The target is a glutaredoxin-like protein of the YruB family.

Target sequence, possibly a single domain: MTESSVQNQASEISTVKVYSTPVCPYCQMAKDFLKKNNIAYQEIDVSKNEQSFQEMVQRSGQMGVPVLDVKGTIVVGFNRRAIAQLLDIQLDL

Starting binder, a nanobody numbered sequentially along its chain: QVQLQESGGGLVQAGGSLRLSCAASGRTDNIETMGWFRQAPGTEREFVAAIMVDTGSQYYADSVKGRFTISIDKAKNTVYLQMNSLKPEDTAVYYCAAFTEEDPSDGKQYWGQGTQVTVSS

Structure prediction before any mutation:
Amino acid sequence: MTESSVQNQASEISTVKVYSTPVCPYCQMAKDFLKKNNIAYQEIDVSKNEQSFQEMVQRSGQMGVPVLDVKGTIVVGFNRRAIAQLLDIQLDL
Amino acid sequence: QVQLQESGGGLVQAGGSLRLSCAASGRTDNIETMGWFRQAPGTEREFVAAIMVDTGSQYYADSVKGRFTISIDKAKNTVYLQMNSLKPEDTAVYYCAAFTEEDPSDGKQYWGQGTQVTVSS
């Protein structure tokens, strides 16, 4: 058994970020979609600090959530089909 | 469905001040955030400042923090950018923006036409 093969999979899996706030229904829908499909993601709460909001806006050009970073590709809003295509998820529901 | 009209740009000496205004019209009830971006020739458009309409929370790019102040008059649907201690590096076209959440699959961000700010040394 080798530790290196696990590290390679973990580093690729951990490349999804969700910019969100606690009171954002569409953010919750995006997180629920990722959870349902067993996609690990980092949640970035842009209401907690100014730097996170600035980062989101600089990367997306959008002053509002949700914004997703899917393997380096910015997806504005909860675009279910774009997210699924980038992650090779079959949409069967 | 939202129209934005900027005003207040112009020529000013370094160290001076300007106040930009942006009036929103149309479907303004759905606006969640208003703000300002700027673009100098040969650069990408960059974030300057934003204000959340409901909470009044303000956000600033590091390059303008402490010199620029964003504010809003909700009764007039108008956002302001007070620019103090201006530097030649602040020279750019300034764009007003408004973010609305109209659809679960994407938000909609509206843009003004821009107003030129020129800071001479």

None of these binders has been made or tested, and every structure and binding effect is a computed prediction.

## Mutant 1: G35S, A50V, P104A

Is any binding benefit predicted from G35S, A50V and P104A? None. The combination is a major liability.

In the starting binder, our first baseline, Gly35 in CDR1 grazes target Met63, Ala50 in CDR2 rests on target Phe53, and Pro104 in CDR3 lies against target Tyr26. The mutant cannot be placed reliably on the target. Larger side chains at 35 and 50 might crowd the interface, but no mutation can be singled out. The baseline stays.

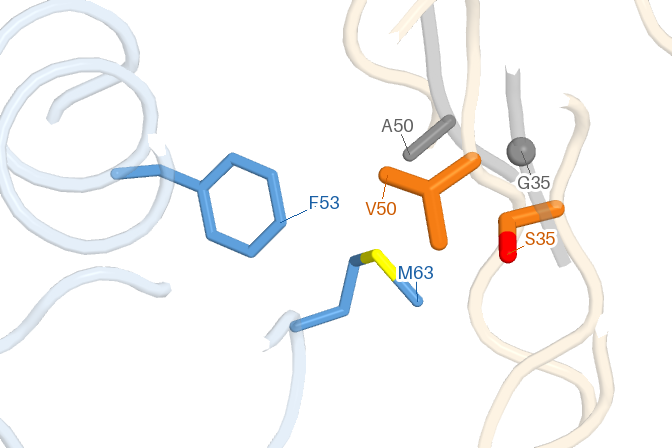
A50V and G35S near target Phe53 and Met63, with old side chains gray, new ones orange and target residues blue. Each close-up shows one of several predicted models, with close polar atoms joined by dashes; the text follows the consensus of the predictions, so the two can differ.

## Mutant 2: A50S, D106R, G107D

Is A50S with D106R and G107D a predicted upgrade over the baseline for binding? No, it's a sideways move.

The more polar Ser50 only skims target Phe53 and Met63. In CDR3, Arg106 gives up aspartate's faint contact with target Val76, while Asp107 newly brushes target Gln62. Binder Phe37 gains contact with target Gly61, but binder Thr33, Met52 and Tyr60 lose interactions. The contacts don't explain why these losses cost so little. Nothing is carried forward.

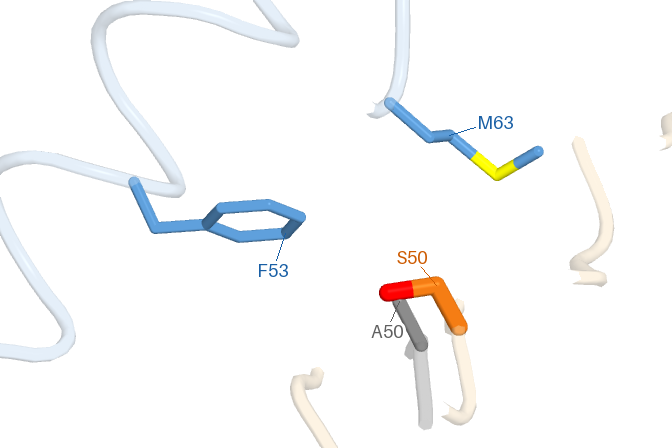
A50S beside target Phe53 and Met63.

## Mutant 3: F99S

Is F99S expected to weaken or strengthen the binder's association with the target? It does neither.

Phe99 in CDR3 covers the target loop at Gln62, Met63 and Gly64. The much smaller serine instead hydrogen-bonds to the Gly64 backbone, and several contacts elsewhere rearrange. A polar bond apparently can stand in for the ring's packing here. The baseline keeps Phe99.

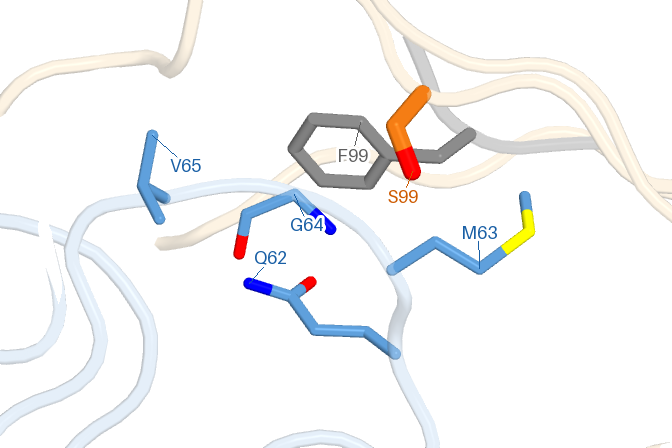
F99S with target Gln62, Met63, Gly64 and Val65.

## Mutant 4: T55L, P104G, S105G

Do T55L, P104G and S105G bring any binding benefit? Yes, a large predicted benefit.

Thr55 in CDR2 has no lasting target contact, whereas the longer, nonpolar leucine reaches target Thr21 and Val23. Gly104 trades proline's packing against target Tyr26 for a backbone hydrogen bond to it. Gly105 preserves serine's main-chain bond with target Phe78. Binder Glu32, Phe47 and Met52 also gain contacts.

Leucine plausibly buries an exposed patch while the glycines let CDR3 settle, though their shares cannot be separated. This mutant becomes the baseline.

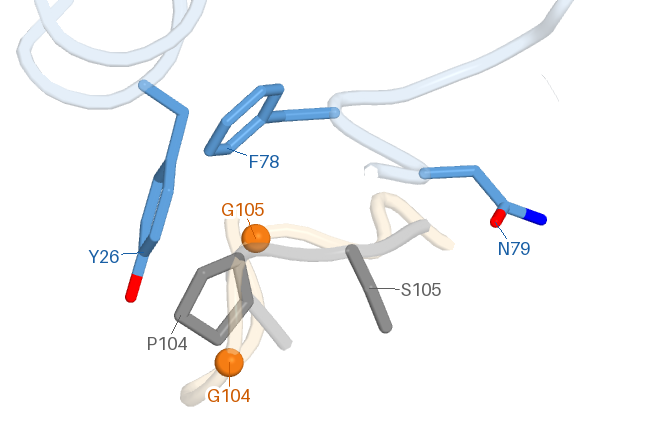
S105G and P104G near target Tyr26, Phe78 and Asn79.

## Mutant 5: E32R, G35V, A50N

Does the model make E32R, G35V and A50N a binding upgrade? No, it's a steep downgrade.

Baseline Glu32 in CDR1 hydrogen-bonds to the backbone of target Val65, while the binder's small Gly35 and Ala50 sit by target Met63 and Phe53. The mutant reverses a charge and enlarges both small residues, and no dependable complex emerges. Crowding is possible, but the cause is unresolved. The baseline stands.

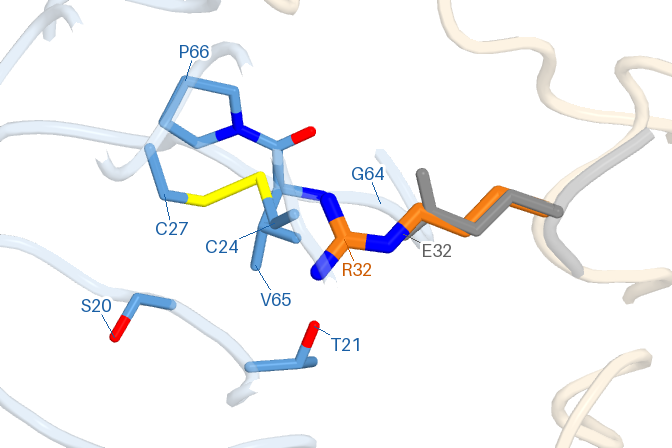
E32R laid onto the earlier design's pose, near target Thr21, Cys24, Cys27 and Val65.

## Mutant 6: T33S, M52I, E101R

Do T33S, M52I and E101R weaken or strengthen the predicted association? They weaken it.

Ser33 in CDR1 retains the hydrogen bond to the target's Met63 backbone but, lacking threonine's methyl group, stops packing there. Ile52 in CDR2 holds target Phe53 and lets go of Thr21. Arg101 in CDR3 leaves target Tyr26, where glutamate rested. Binder Glu32 gains contact with target Gly64, but the combined loss of packing probably outweighs it. These mutations are dropped.

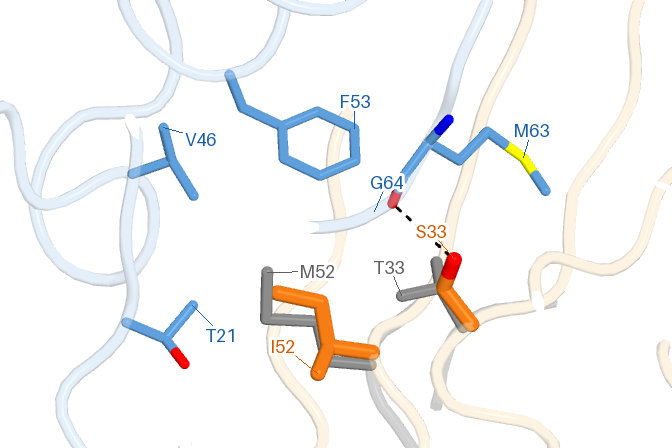
M52I and T33S with target Thr21, Val46, Phe53, Met63 and Gly64.

## Mutant 7: E101M

Any binding benefit from E101M? Yes, a predicted benefit.

Both glutamate and methionine lie against target Tyr26, and binder Phe99 now also reaches target Val76. Methionine's flexible, uncharged chain probably suits the aromatic ring better, since it can cover it without pulling a charge out of water. As the only mutation, E101M earns the credit and joins the baseline.

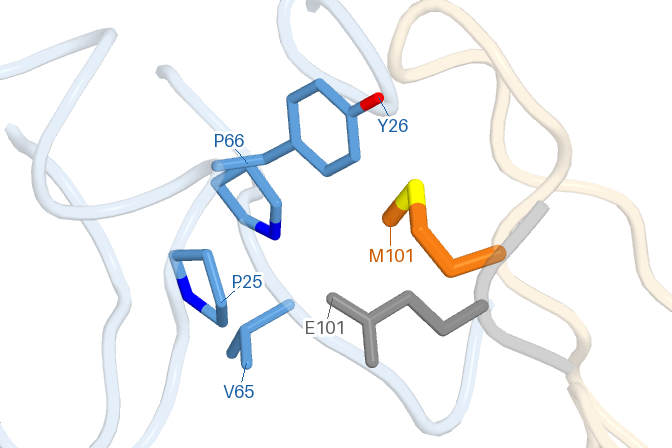
E101M among target Pro25, Tyr26, Val65 and Pro66.

## Mutant 8: E32M, G35F, M101W

Is the combination of E32M, G35F and M101W a computed upgrade for binding? No, it's a severe downgrade.

In the baseline, Glu32 touches target Gly64 and bonds to the Val65 backbone, Gly35 skims target Met63, and Met101 covers target Tyr26. The mutant has no credible binding position. Removing the carboxylate and adding bulky rings could each hurt, so extra hydrophobic surface is no guarantee of fit. The baseline is unchanged.

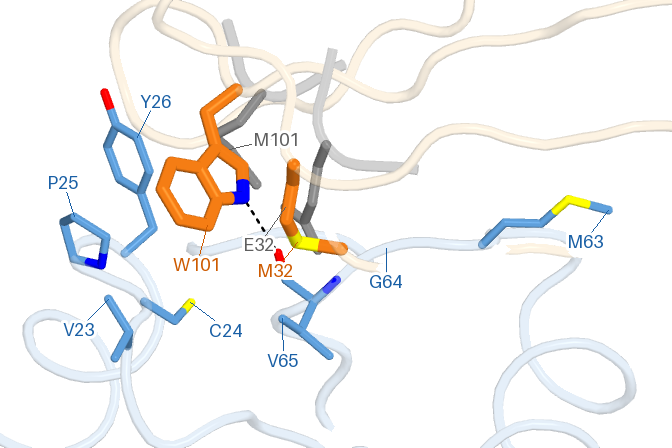
M101W and E32M near target Tyr26, Met63, Gly64 and Val65.

## Mutant 9: L55F, A98P, G107S

Would L55F, A98P and G107S loosen or tighten the modelled association? They loosen it sharply.

Baseline Leu55 fits against target Thr21 and Val23. In CDR3, Ala98 brushes target Met63, and Gly107 brushes target Val76 and Gly77. The model finds no trustworthy arrangement for the mutant. Proline could distort the base of CDR3, or phenylalanine could fit poorly where leucine sits, but neither is tried alone. None is kept.

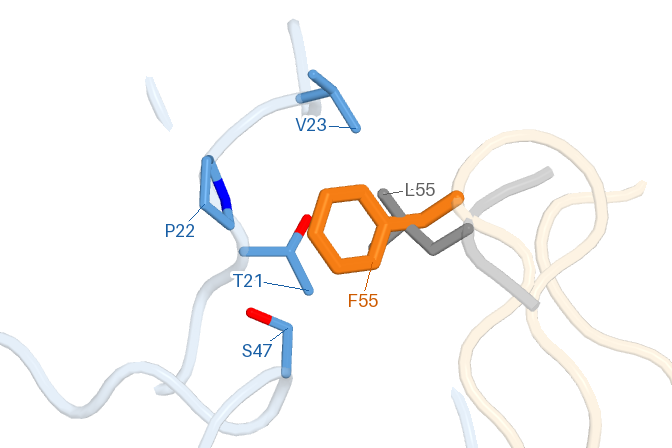
L55F beside target Thr21, Pro22, Val23 and Ser47.

## Mutant 10: S57T, F99S, G107L

Is there any binding benefit from S57T, F99S and G107L? Yes, the prediction shows a benefit.

Leu107 spreads across target Gly64, Val65, Val76 and Gly77, a surface glycine hardly reaches. Ser99 replaces phenylalanine's broad coverage with packing against target Met63 and a bond to the Gly64 backbone. Thr57 in CDR2 loses serine's bond to the target's Ser47 backbone. Binder Tyr59 gains contact with target Val46, while binder Thr33 and Ala97 lose interactions with Met63.

F99S was neutral alone, so leucine is a plausible driver, perhaps using room that Phe99 vacates. All three mutations enter the baseline.

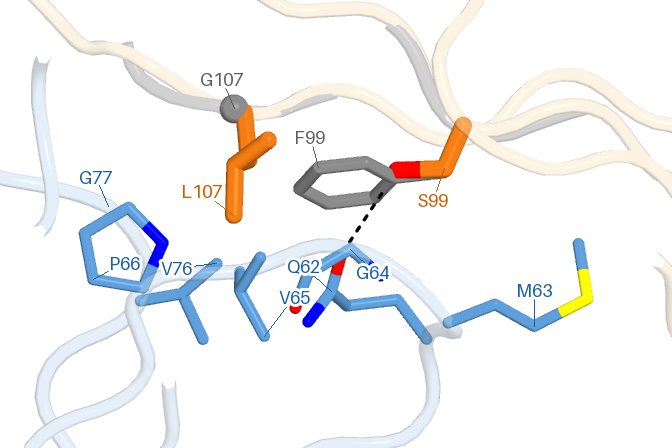
F99S and G107L with target Met63, Gly64, Val65, Val76 and Gly77.

## Mutant 11: G35Y, T57S, L107I

Should G35Y, T57S and L107I count as a predicted binding upgrade? No, they're a large downgrade.

Baseline Gly35 and Thr57 lightly touch target Met63 and Ser47 respectively, while Leu107 covers the patch around target Val65 and Val76. The mutant yields no reliable complex. Serine at 57 has been accommodated before, which points toward the bulky tyrosine or isoleucine's different branching. Every replacement of Gly35 so far accompanies a similar collapse, though always alongside other mutations. The baseline holds.

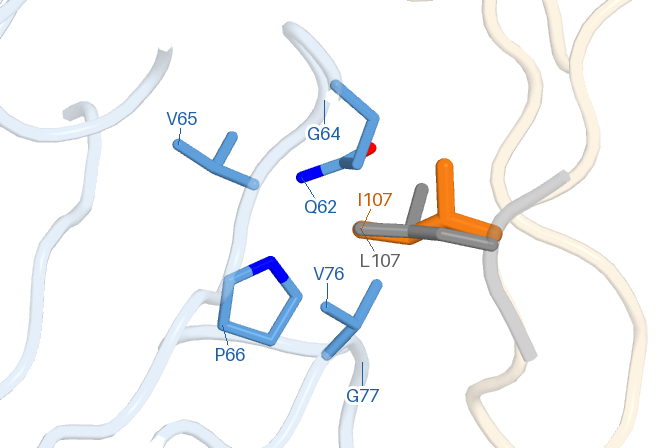
L107I near target Gly64, Val65, Val76 and Gly77.

## Mutant 12: M52D, T57V, Q109L

Do M52D, T57V and Q109L weaken or strengthen the computed association? They do neither.

Asp52 loses methionine's packing against target Phe53 and only grazes Thr21. In CDR3, Leu109 cannot make glutamine's hydrogen bonds to the target backbone at Gly61 and Met63. However, Val57 and binder Tyr59 settle against target Ser47, and binder Glu32 and Thr33 regain backbone bonds to the target. These gains may offset the losses. The mutant is set aside.

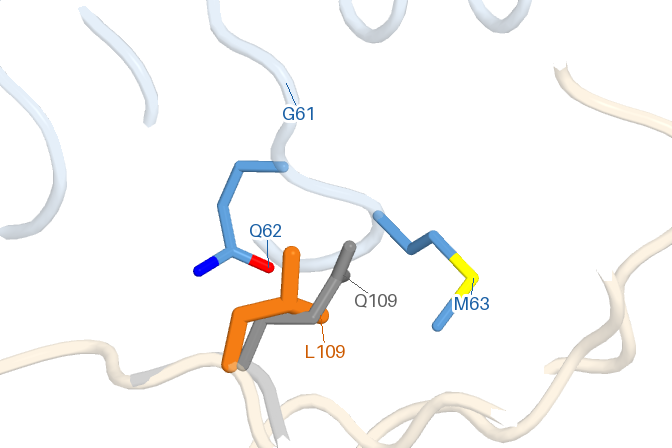
Q109L beside target Gly61, Gln62 and Met63.

## Mutant 13: T33V

Any predicted binding benefit from T33V? No benefit, no harm.

Valine has nearly threonine's shape and rests against target Met63 in the same way. In this baseline Thr33 makes no hydrogen bond to Met63, so its hydroxyl appears dispensable. Thr33 remains.

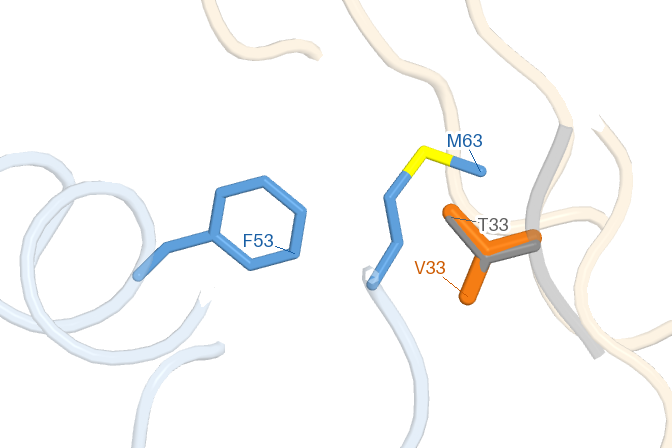
T33V with target Phe53 and Met63.

## Mutant 14: G105N

Is G105N expected to be a binding upgrade over the baseline? No, it's a downgrade.

Asparagine adds packing against target Tyr26 and Phe78 and keeps the main-chain bond with Phe78. Yet the backbone bonds from binder positions 104 and 105 to Tyr26 disappear, as does binder Leu55's contact with target Thr21. A side chain here seems to shift the loop out of a fit that glycine allows. Gly105 stays.

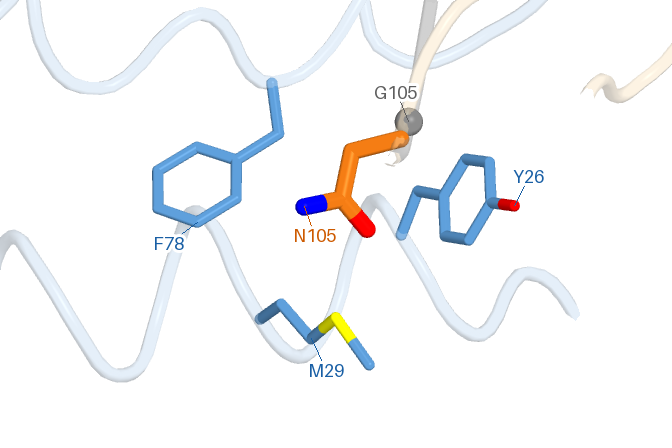
G105N near target Tyr26, Met29 and Phe78.

## Mutant 15: Q58T

Does Q58T weaken or strengthen the modelled association? It does neither.

Glutamine and threonine at this CDR2 position both make only glancing contact with target Glu50. Swapping polar side chains at the edge of the interface probably leaves little to gain or lose. Gln58 is retained.

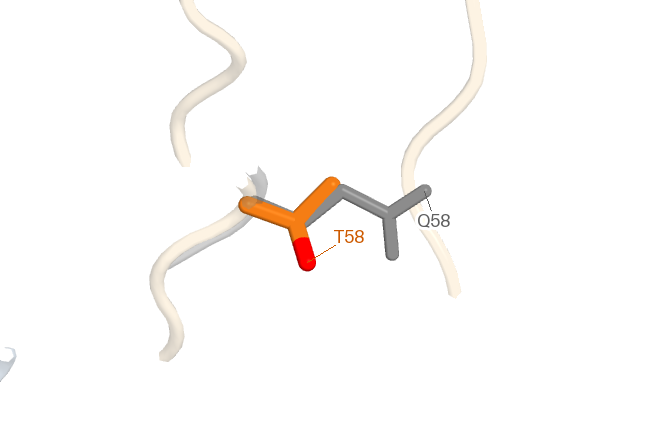
Q58T, with no target residue close enough to be drawn.

## Mutant 16: E32R, A98Y, D103P

Is any binding benefit computed for E32R, A98Y and D103P? No benefit, no harm.

Arg32 loses what is by now a faint contact with target Val65. Tyr98 and Pro103 in CDR3 merely brush target Met63 and Tyr26, as their predecessors do. Binder Thr33 regains its bond to Met63, and binder Leu107 reaches target Gln62. The tolerance of E32R here hints that other mutations drove mutant 5's result, although the baseline differed. Nothing is adopted.

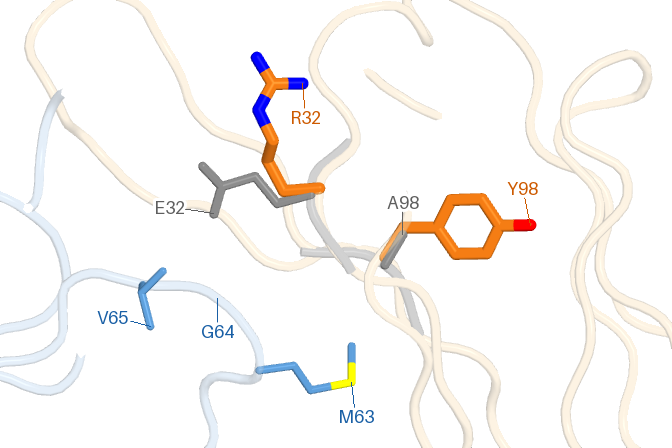
A98Y and E32R near target Met63, Gly64 and Val65.

## Mutant 17: E102M

Is E102M a predicted upgrade for binding? No, it's a sideways move.

This CDR3 position only skims target Tyr26 with either residue. The same swap helps at binder position 101, which lies firmly against the tyrosine, so methionine seems to pay only where it has a surface to cover. Glu102 stays.

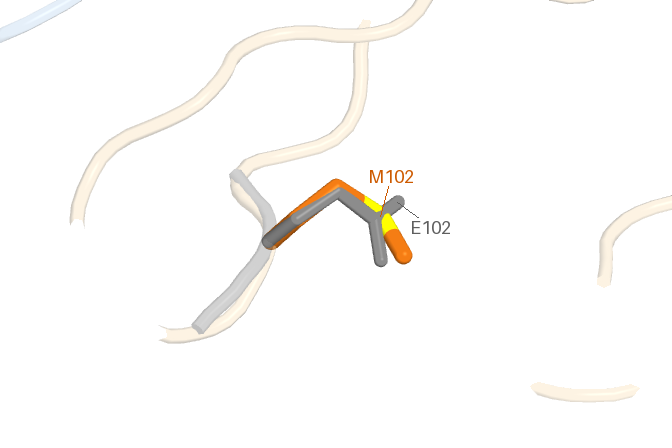
E102M, with no target residue near enough to appear.

## Mutant 18: A50V, A98V, Q109M

Are A50V, A98V and Q109M predicted to weaken or strengthen the association? Neither.

Val50 rests on target Phe53 as alanine does, and Val98 stays marginal to target Met63. Met109 keeps glutamine's packing against target Gln62 and Met63 without its hydrogen bonds. Binder Met52 shifts from target Thr21 toward Val46 and Ser47, among other offsetting changes. Valine evidently can fit at 50, making it a less likely culprit in mutant 1. The baseline is kept.

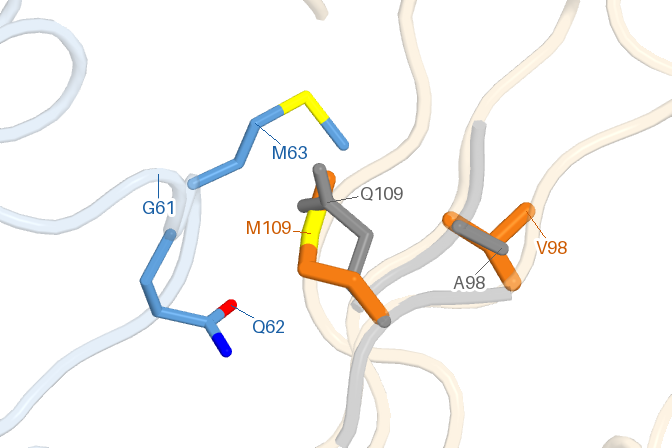
Q109M and A98V with target Gly61, Gln62 and Met63.

## Mutant 19: T57K, A98L, S99A

Do T57K, A98L and S99A offer any predicted binding benefit? No benefit, no harm.

Lys57 and Leu98 remain on the fringe of target Ser47 and Met63, like the residues they replace. Ala99 still touches Met63 but has no hydroxyl to bond with the target's Gly64 backbone. The return of binder Thr33's bond to Met63 may compensate. The baseline stays.

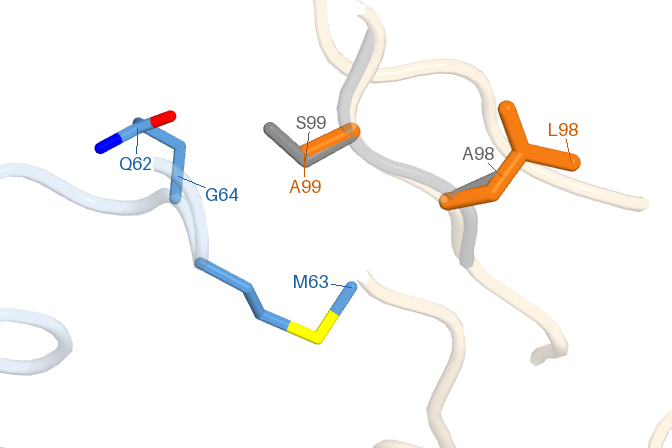
S99A and A98L beside target Gln62, Met63 and Gly64.

## What the target wants

The best design is mutant 10, which carries T55L, S57T, F99S, E101M, P104G, S105G and G107L. It is predicted to bind far better than the starting nanobody, with a confidently modelled interface.

Final sequence: QVQLQESGGGLVQAGGSLRLSCAASGRTDNIETMGWFRQAPGTEREFVAAIMVDLGTQYYADSVKGRFTISIDKAKNTVYLQMNSLKPEDTAVYYCAASTMEDGGDLKQYWGQGTQVTVSS

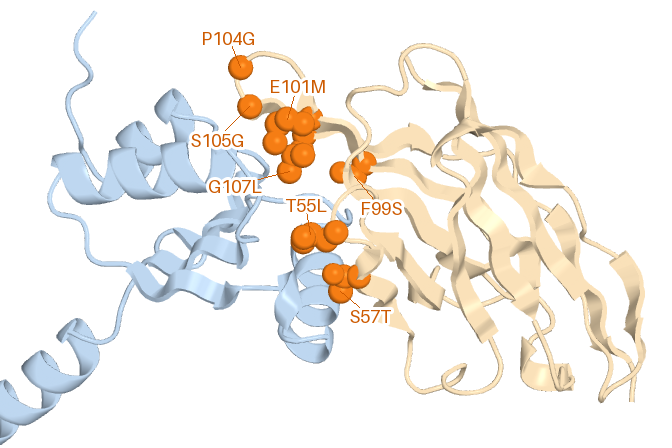
The final complex, with the target pale blue, the binder pale orange and side chains that differ from the start as orange spheres.

The predictions favor a binder that covers the target's Phe53 and Val57 helix and its Met63 loop. Binder Phe37, Phe47 and Tyr59 supply aromatic surface, helped by Thr33, Ala50 and Met52. Binder Lys65 forms a salt bridge with target Glu50, and the Tyr60 backbone bonds to target Glu50 and Gln54. None of the framework contacts is tested by mutation. Binder Ser99 and Gln109 bond to the backbone of the Met63 loop, though both appear replaceable.

Around this core, the predictions favor medium-sized nonpolar side chains: leucine at binder position 55 for target Thr21 and Val23, methionine at 101 for Tyr26, and leucine at 107 for the Val65 and Val76 patch. They also favor glycines at 104 and 105, whose backbone engages target Tyr26 and Phe78. Only Met101 and Gly105 are supported by single mutations.

The predictions argue against asparagine at binder position 105 and, less directly, against a charge at 101, proline at 98 or any replacement of Gly35. Changes at the peripheral binder positions 58 and 102 bring no expected gain.